Reading a Minibinder's Interface with an M15 Family Peptidase

A tryptophan sits in a loop of this target, an M15 family peptidase from Pseudomonadota, and two helices of a 65-residue minibinder gather around its broad ring. Nothing here draws on measured binding: every structure and outcome is a prediction.

Target sequence: MTWRQIVDRSEGHIARLAPGFKERVAKWYQELTAKRIPVLIYCSVRTPKEQDELYAQGRSKKGMKVTNAKGTPVAQSFHCYGRAVDAVPCANTAVGGYTPSWDDEKTYQLMRNCAEKYDLRWLSFETPHFEDATFKDWRALAGVATSAPQAEKPTTAARKVGIRKP

Starting binder: QFESSDEAFDYAFDMLARTAFSGDPEFARGYAEELLERLRPYLSEEDIEDLEESHEAALEAGRRR

This is the structural model for those sequences.
């Protein structure tokens, strides 16, 4: 991937995030870009249905278990509320592109240090994960929202123009 | 079923990353082959190359842990 493609995909993910969190993630991402750290945001909003499909893996469906969080009847993942992203730093390749550098602990620490001033929290057991630190846990998110756990992914066009969520 | 190639790419990228760190690289490779074959109708050849490159980087990182 080129750095431009990395930025385009990452901005598409930022555009889908919940209001308030979206702006803080955008500032964090701008700071990383200003420091010349190529970062791919590769996951953001996940619907409750998508979360249940991940939950089913290694249980009712083939594969390995990849999450203990359900999507229904109450979403148990910050991703389902548009208040989490998964991100990976990228490194230049010998062939003139960028590829994820999953084991770049030094750069992950820089990303985490930058994240704290924007009220982003990371998890020691899930290195790529950054979430909205203004909420203690998913129960706090569920308790505030009357129907908000059903955050829907925007269309591709909406991702490109940075549509705000209600 | 996916509404766009971007949705298919994002799903594949996430799933390949998660399985690469599962501690079973042989399973992860078999999973990746099966997933990318299923998603091929939604993905460009460049998308598949990017996904394969990212997956190999994740497997290598997992091996070094």
């Amino acid at each position: 991937m080129t750095w431009r493609q990395i930025v385009d995909r990452s901005e598409g993910h930022i555009a889908r995030l919940a209001p308030g969190f979206k702006e803080r993630v955008a500032k964090w991402y701008q700071e990383l870009t200003a420091k010349r750290i190529p970062v791919l945001i590769y996951c953001s909003v996940r619907t409750p249905k998508e979360q249940d499909e991940l939950y089913a893996q290694g249980r009712s469906k083939k594969g390995m278990k990849v999450t203990n969080a359900k999507g229904t009847p109450v979403a148990q993942s910050f991703h389902c509320y548009g208040r989490a992203v998964d991100a990976v730093p990228c490194a230049n390749t010998a062939v003139g592109g960028y590829t994820p550098s999953w084991d770049d602990e030094k750069t992950y620490q820089l990303m985490r240090n930058c994240a704290e001033k924007y009220d982003l929290r990371w998890l020691s057991f899930e290195t790529p994960h950054f979430e909205d630190a203004t909420f203690k846990d998913w129960r706090a998110l569920a308790g505030v929202a009357t129907s908000a756990p059903q955050a829907e992914k925007p269309t591709t066009a909406a991702r490109k123009v940075g549509i705000r969520k209600p | 079923q996916f509404e766009s190639s971007d949705e298919a790419f994002d799903y594949a990228f996430d799933m390949l990353a998660r399985t690469a760190f599962s501690g079973d690289p042989e399973f992860a490779r078999g999973y990746a082959e099966e997933l990318l074959e299923r998603l091929r109708p939604y993905l460009s050849e460049e998308d598949i190359e990017d996904l394969e490159e990212s997956h190999e980087a994740a497997l290598e990182a997992g091996r070094r842990r």

That tryptophan is the target's Trp102. The binder's first helix meets it with Phe13, Ala17 and Phe21, and its third helix with Ala58 and Ala61. Elsewhere, binder acids pair with the target's Arg9 and Arg46. Each mutant below alters the binder and is compared with the best design so far, initially the starting one.

Does F13M+A58W bring stronger predicted binding?

Result: No, predicted binding weakens sharply. The binder's Phe13 had nestled among the target's Leu40, Tyr42, Pro100 and Trp102, and the mutant cannot be placed reliably. A tryptophan may be too bulky where Ala58 meets the target's Trp102, though either mutation could be responsible.

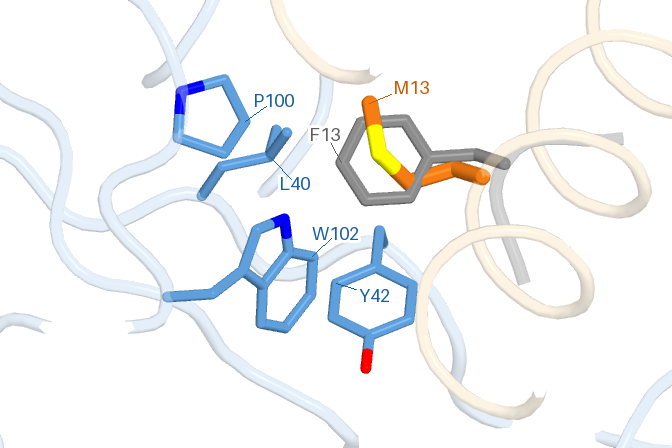
F13M beside the target's Leu40, Tyr42, Pro100 and Trp102, with the old side chain gray, the new one orange and target residues blue. These views use one predicted model apiece and draw its polar contacts as dashes; the text follows the consensus of the predictions, so the two can differ.

Judge A61P: does predicted binding drop?

Result: Yes, it drops. The binder's Ala61 rested against the target's Trp102 and Asp103, and the mutant's position is uncertain. Proline lacks the backbone hydrogen a helix needs, so it probably distorts this stretch.

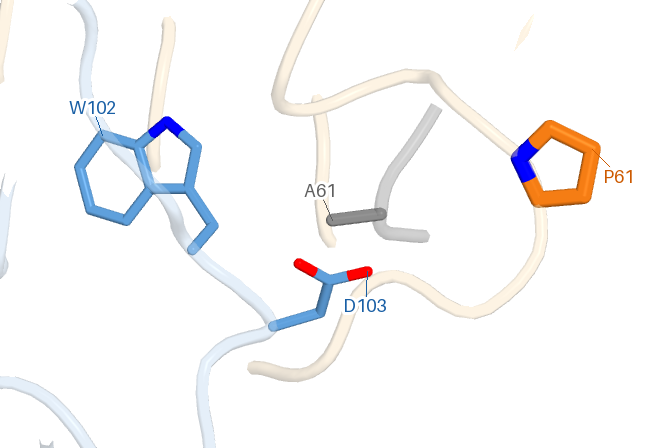
A61P, laid onto the earlier design's pose, near the target's Trp102 and Asp103.

Would you expect F9W to hold the target more firmly?

Result: No, about as firmly in the model. The larger ring still lies against the target's Arg9 and also reaches its Met1. However, the binder's Asp50 loses a hydrogen bond to the Met1 backbone and its Glu53 leaves the target's Thr99, perhaps cancelling the gain.

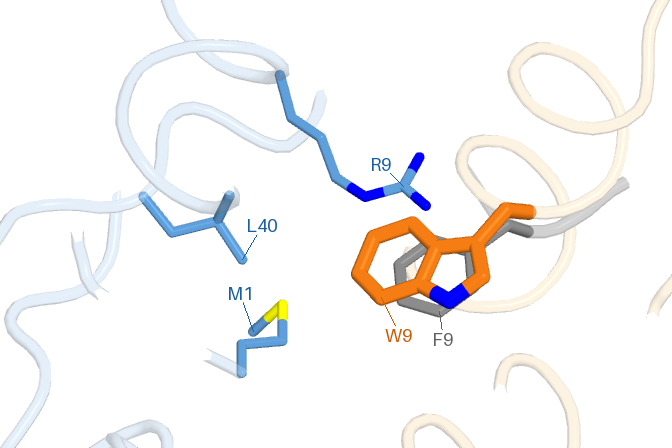
F9W with the target's Met1, Arg9 and Leu40.

Is F13L+D47E predicted to bind less or more avidly?

Result: About equally. Leucine keeps contact with the target's Tyr42 and Trp102 but misses Leu40 and Pro100. Glutamate preserves the salt bridge to the target's Arg9, and the binder's Ser54 gains a hydrogen bond to the target's Trp102.

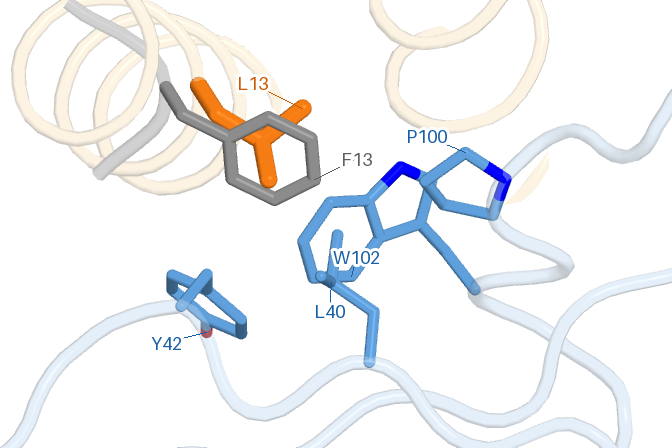
F13L among the target's Leu40, Tyr42, Pro100 and Trp102.

Suppose we swap in E46R. Is that an upgrade for binding?

Result: No, the prediction is a wash. The binder's Glu46 hydrogen-bonded to the target's Gln5, whereas arginine finds no lasting partner. The bond from binder Asp50 to target Met1 also goes, so both appear dispensable.

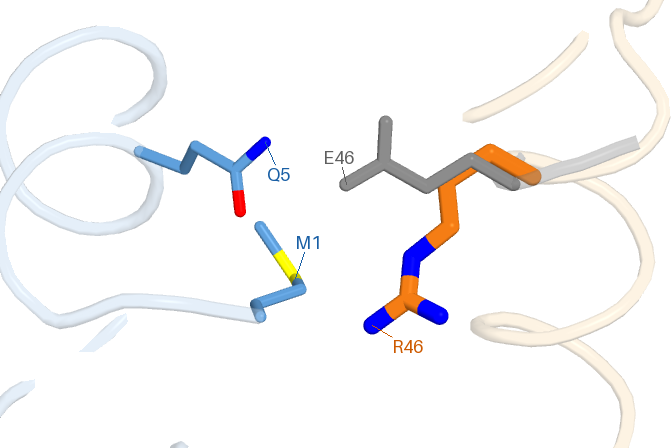
E46R near the target's Met1 and Gln5.

Does S4T+A57V lose predicted affinity?

Result: Yes, it does, and no dependable pose emerges. The binder's Ser4 had no regular target contact, while its Ala57 grazed the target's Thr99, Pro100 and Trp102. Branched valine may crowd that spot, but it is not tested alone.

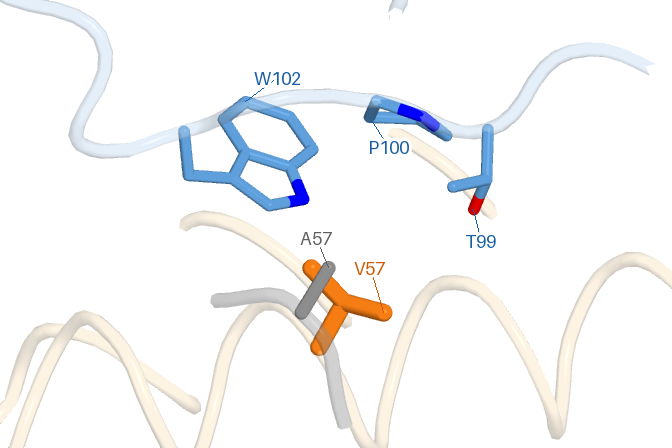
A57V beside the target's Thr99, Pro100 and Trp102.

Does D14I+A61K strengthen computed binding?

Result: No, computed binding falls steeply, leaving the pose in doubt. Isoleucine cannot make the salt bridge from binder Asp14 to target Arg46, and lysine puts a long chain where alanine fitted against the target's Trp102. Either could contribute.

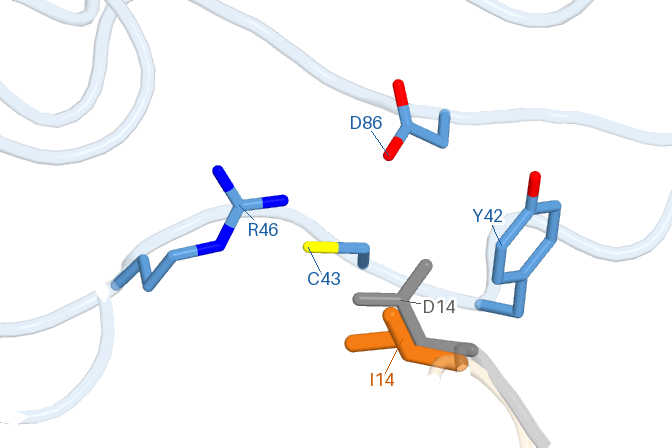
D14I with the target's Tyr42, Cys43, Arg46 and Asp86.

Consider E53D+A61G: does modelled binding fall?

Result: Yes, it falls. Both side chains shrink: the binder's Asp53 only brushes the target's Thr99, and its Gly61 loses the target's Trp102 and scarcely reaches Asp103. Thinner packing is a plausible cause, as is glycine's tendency to loosen helices.

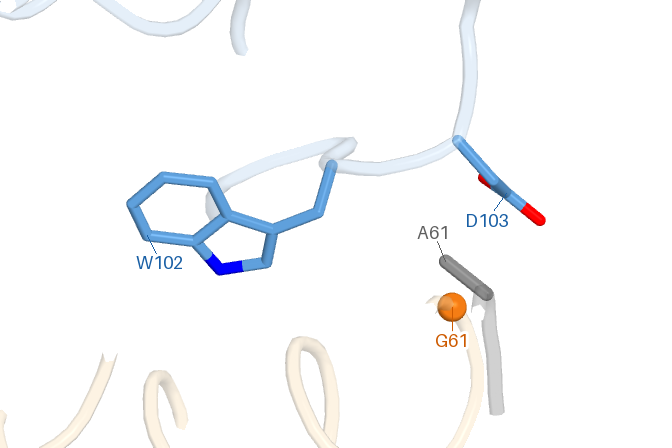
A61G near the target's Trp102 and Asp103.

Do you think F9M+S54V leaves the target more firmly bound?

Result: No, less firmly, by prediction. Methionine still touches the target's Arg9, and valine its Pro100. Despite gains elsewhere, including a salt bridge to the target's Arg16, the binder's Phe13 loses Pro100 and its Asp50 loses the hydrogen bond to Met1. Valine may wedge the surfaces apart, or the ring at binder position 9 may be missed.

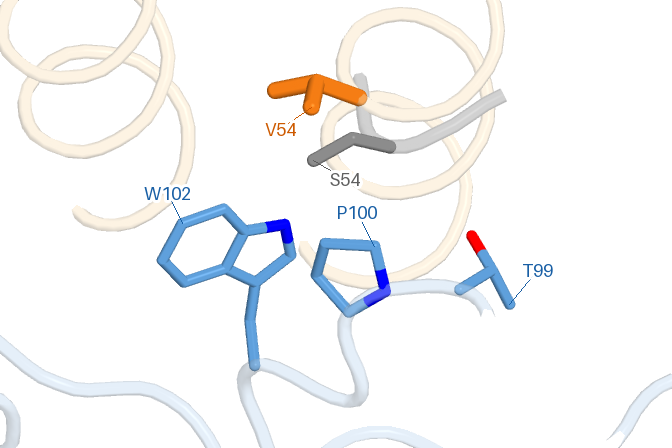
S54V beside the target's Thr99, Pro100 and Trp102.

Should F27Y bind less or more avidly?

Result: More avidly, the model says, and the mutation is carried forward. The binder's Phe27, in its second helix, lay against the target's Gly63 and Met64. Tyrosine adds a hydroxyl that could suit this loop, yet it packs only with Gly63, so the contacts do not explain the gain.

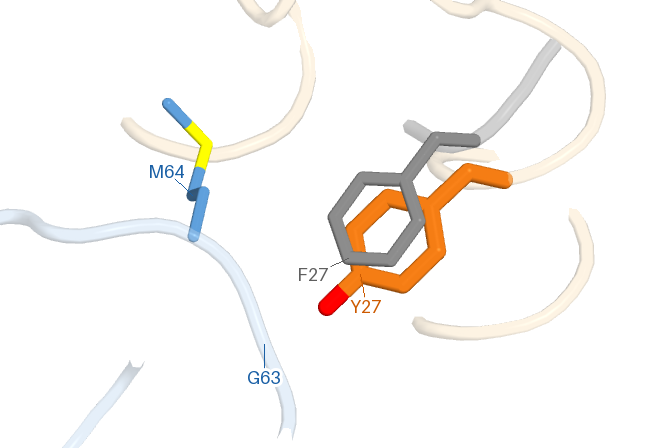
F27Y by the target's Gly63 and Met64.

Imagine adding D14Y. Would binding benefit?

Result: Yes, it is a predicted upgrade, and it is kept. The binder's Asp14 touched the target's Tyr42 but sat close to Asp86, another negative charge. Tyrosine removes that repulsion and reaches the target's Leu54, which binder Met15 releases. These changes seem to outweigh the lost salt bridge from binder Arg18 to target Asp86.

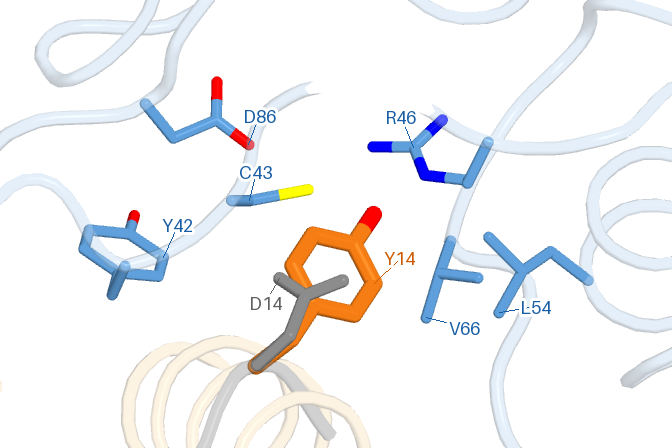
D14Y among the target's Tyr42, Cys43, Arg46, Leu54, Val66 and Asp86.

Does D10E+S54A cost the design affinity?

Result: No, predicted affinity rises, and both mutations stay. The binder's Asp10 bonded with the target's Arg9 and His13; the longer glutamate lies along His13 and pairs with Arg16. Alanine, which favors helices, keeps serine's contact with the target's Pro100. The binder's Tyr14, Met15 and Arg18 also gain contacts. Neither mutation can claim the credit alone.

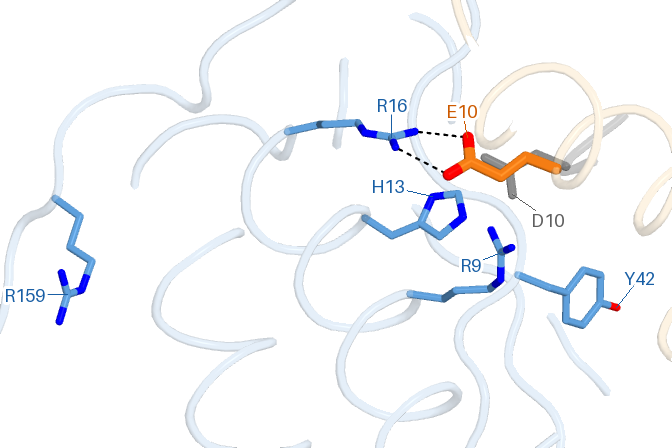
D10E with the target's Arg9, His13, Arg16, Tyr42 and Arg159.

Does E3Y+A54I make for stronger binding?

Result: No, modelled binding is far weaker. Tyrosine, in a previously uninvolved binder loop, just skims the target's Lys160, and isoleucine still meets its Pro100. The binder's Tyr27 lacks a hydrogen bond to the target's Met64 backbone that the preceding design makes. These changes hardly explain so large a fall, though isoleucine may crowd the site as valine perhaps did.

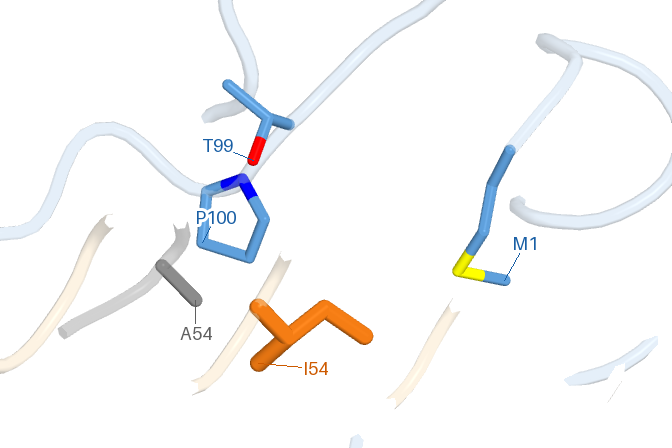
A54I near the target's Met1, Thr99 and Pro100.

Weigh up F13W+S22W: does computed binding decline?

Result: Yes, greatly, and the mutant has no trustworthy placement. The binder's Phe13 already touched the target's Leu40, Tyr42, Pro100 and Trp102, and its small Ser22 lay against the target's Met64. One or both sites may lack room for tryptophan.

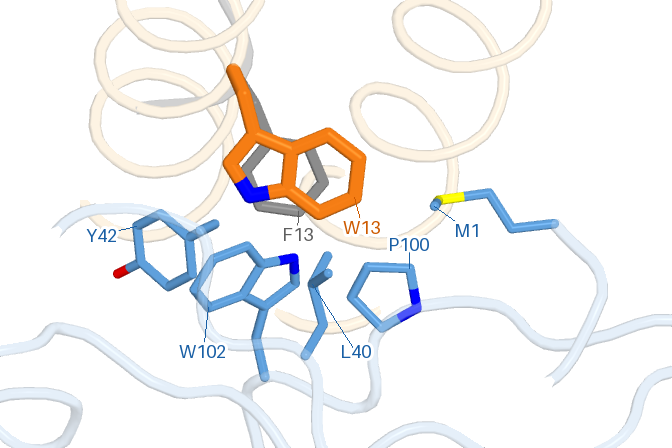
F13W among the target's Met1, Leu40, Tyr42, Pro100 and Trp102.

Might E53M+A54R grip the target more firmly?

Result: No, the predicted grip is much looser and the pose unresolved. The binder's Glu53 was only grazing the target's Thr99, so suspicion falls on the long, charged arginine replacing alanine against the target's Pro100.

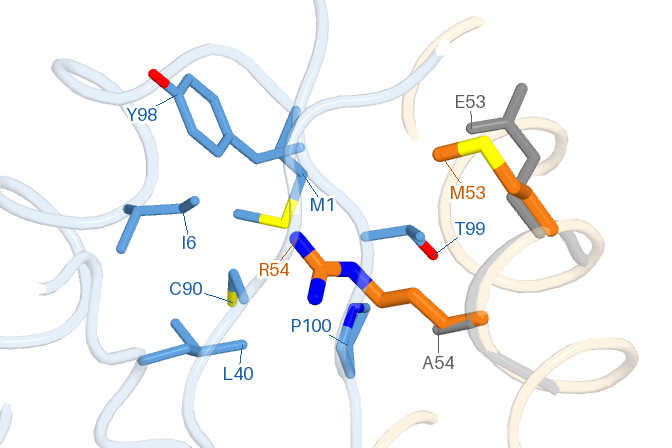
A54R and E53M, laid onto the earlier design's pose, with the target's Met1, Ile6, Leu40, Cys90, Tyr98, Thr99 and Pro100.

Is M15N+F21L expected to bind less or more avidly?

Result: More avidly, so both mutations are retained. Asparagine gives up methionine's contact with the target's Leu54, while leucine takes over against its Trp102. The binder's Phe9 now reaches target Met1, and its Arg65 pairs with target Asp103, but binder Arg18 and Tyr27 lose contacts. This mixed exchange offers no clear explanation.

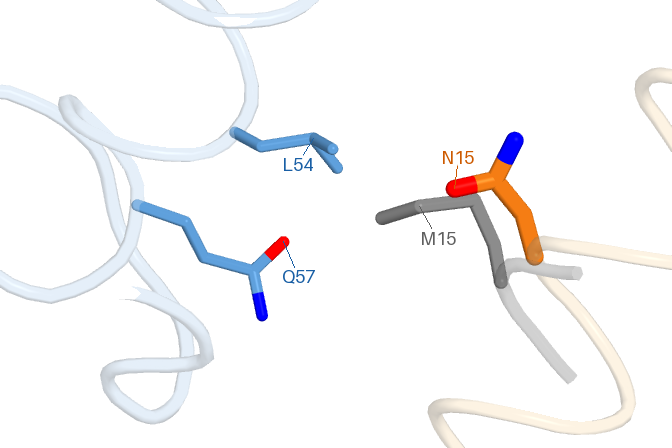
M15N near the target's Leu54 and Gln57.

Say we introduce Y27L+D50S. Is that a step up?

Result: No, it is a predicted downgrade. Leucine loses tyrosine's light touch on the target's Gly63, and serine hardly reaches the target's Met1, where aspartate had rested. The salt bridge from binder Arg65 to target Asp103 also disappears. Several small losses may add up.

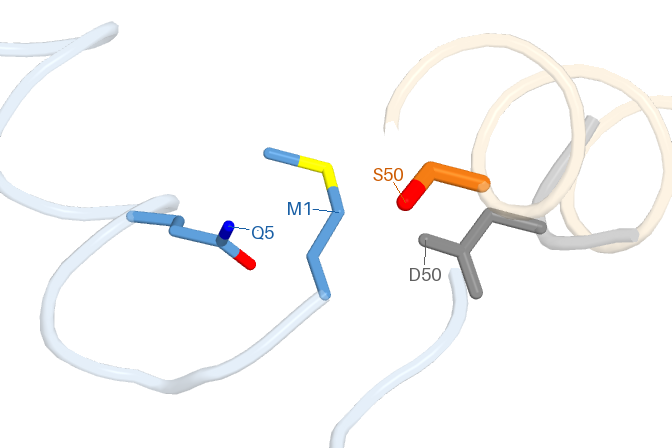
D50S beside the target's Met1 and Gln5.

Does F9R+R18L give up affinity?

Result: Yes, predicted affinity plunges, and the binder shifts. The new arginine faces the target's Arg9, and the likely repulsion may explain why binder Asp6 and Asp47 lose their salt bridges to it, although binder Glu10 switches there from target Arg16. Leucine keeps the target's Val66 but loses Leu54 and the hydrogen bond to Gln57, so it may share the blame.

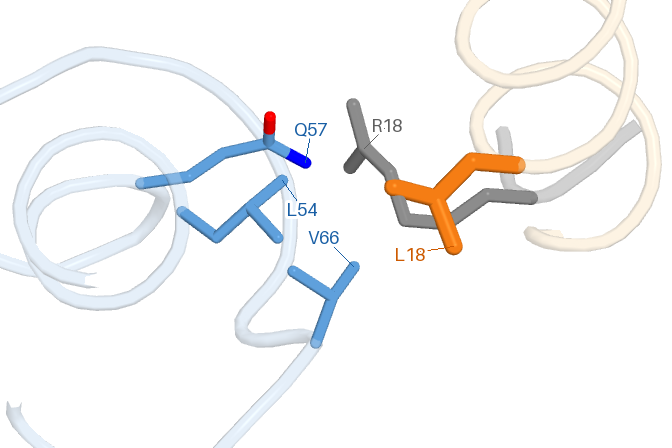
R18L with the target's Leu54, Gln57 and Val66.

Does F13L on its own strengthen binding?

Result: No, computed binding is about level. Leucine again holds the target's Tyr42 and Trp102 while missing Leu40 and Pro100. The binder's Arg18 and Tyr27 regain contacts, and its Arg65 loses a salt bridge. A smaller hydrophobic residue appears adequate here, but Phe13 stays.

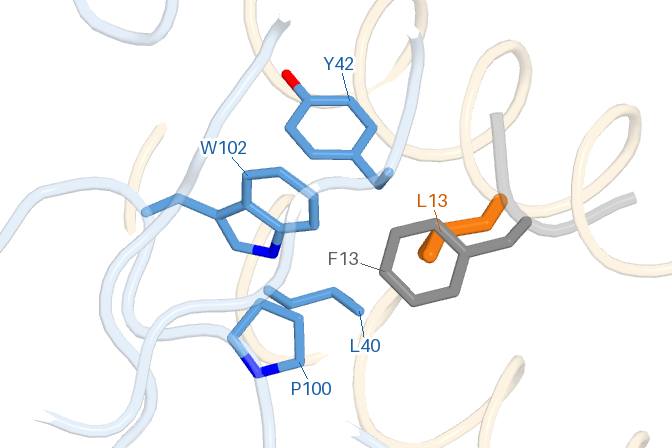
F13L alone, beside the target's Leu40, Tyr42, Pro100 and Trp102.

The best design overall carries D10E+D14Y+M15N+F21L+F27Y+S54A. It is predicted to bind far better than the starting design, with a confidently modelled interface.

Final binder: QFESSDEAFEYAFYNLARTALSGDPEYARGYAEELLERLRPYLSEEDIEDLEEAHEAALEAGRRR

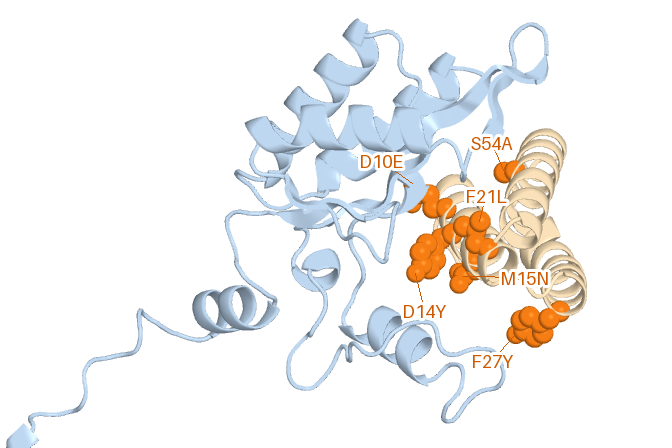
The final complex, with the target pale blue, the binder pale orange and side chains that differ from the start as orange spheres.

What does this target want? The predictions favor a close hydrophobic fit around its Trp102 and Pro100: phenylalanine or leucine at binder position 13, leucine at 21, and alanines at 17, 54, 57, 58 and 61. Every mutant that enlarges one of those alanines fares worse, though most carry a second mutation.

The favored design meets the target's Arg9 and Arg16 with acids at binder positions 6, 10 and 47, and lays an aromatic ring at 9 against the target's Arg9. Its Arg18 holds the target's Leu54, Gln57 and Val66, while its Arg64 and Arg65 pair with the target's Asp103.

Two binder tyrosines each improve predicted binding alone. Tyr14 ends up against the target's Tyr42, Cys43 and Leu54 and hydrogen-bonded to Arg46, whereas Tyr27 keeps no firm contact and its benefit is unexplained. The predictions argue against proline in the third helix, bulk at the small positions, and like charges facing the target's Arg9 or Asp86.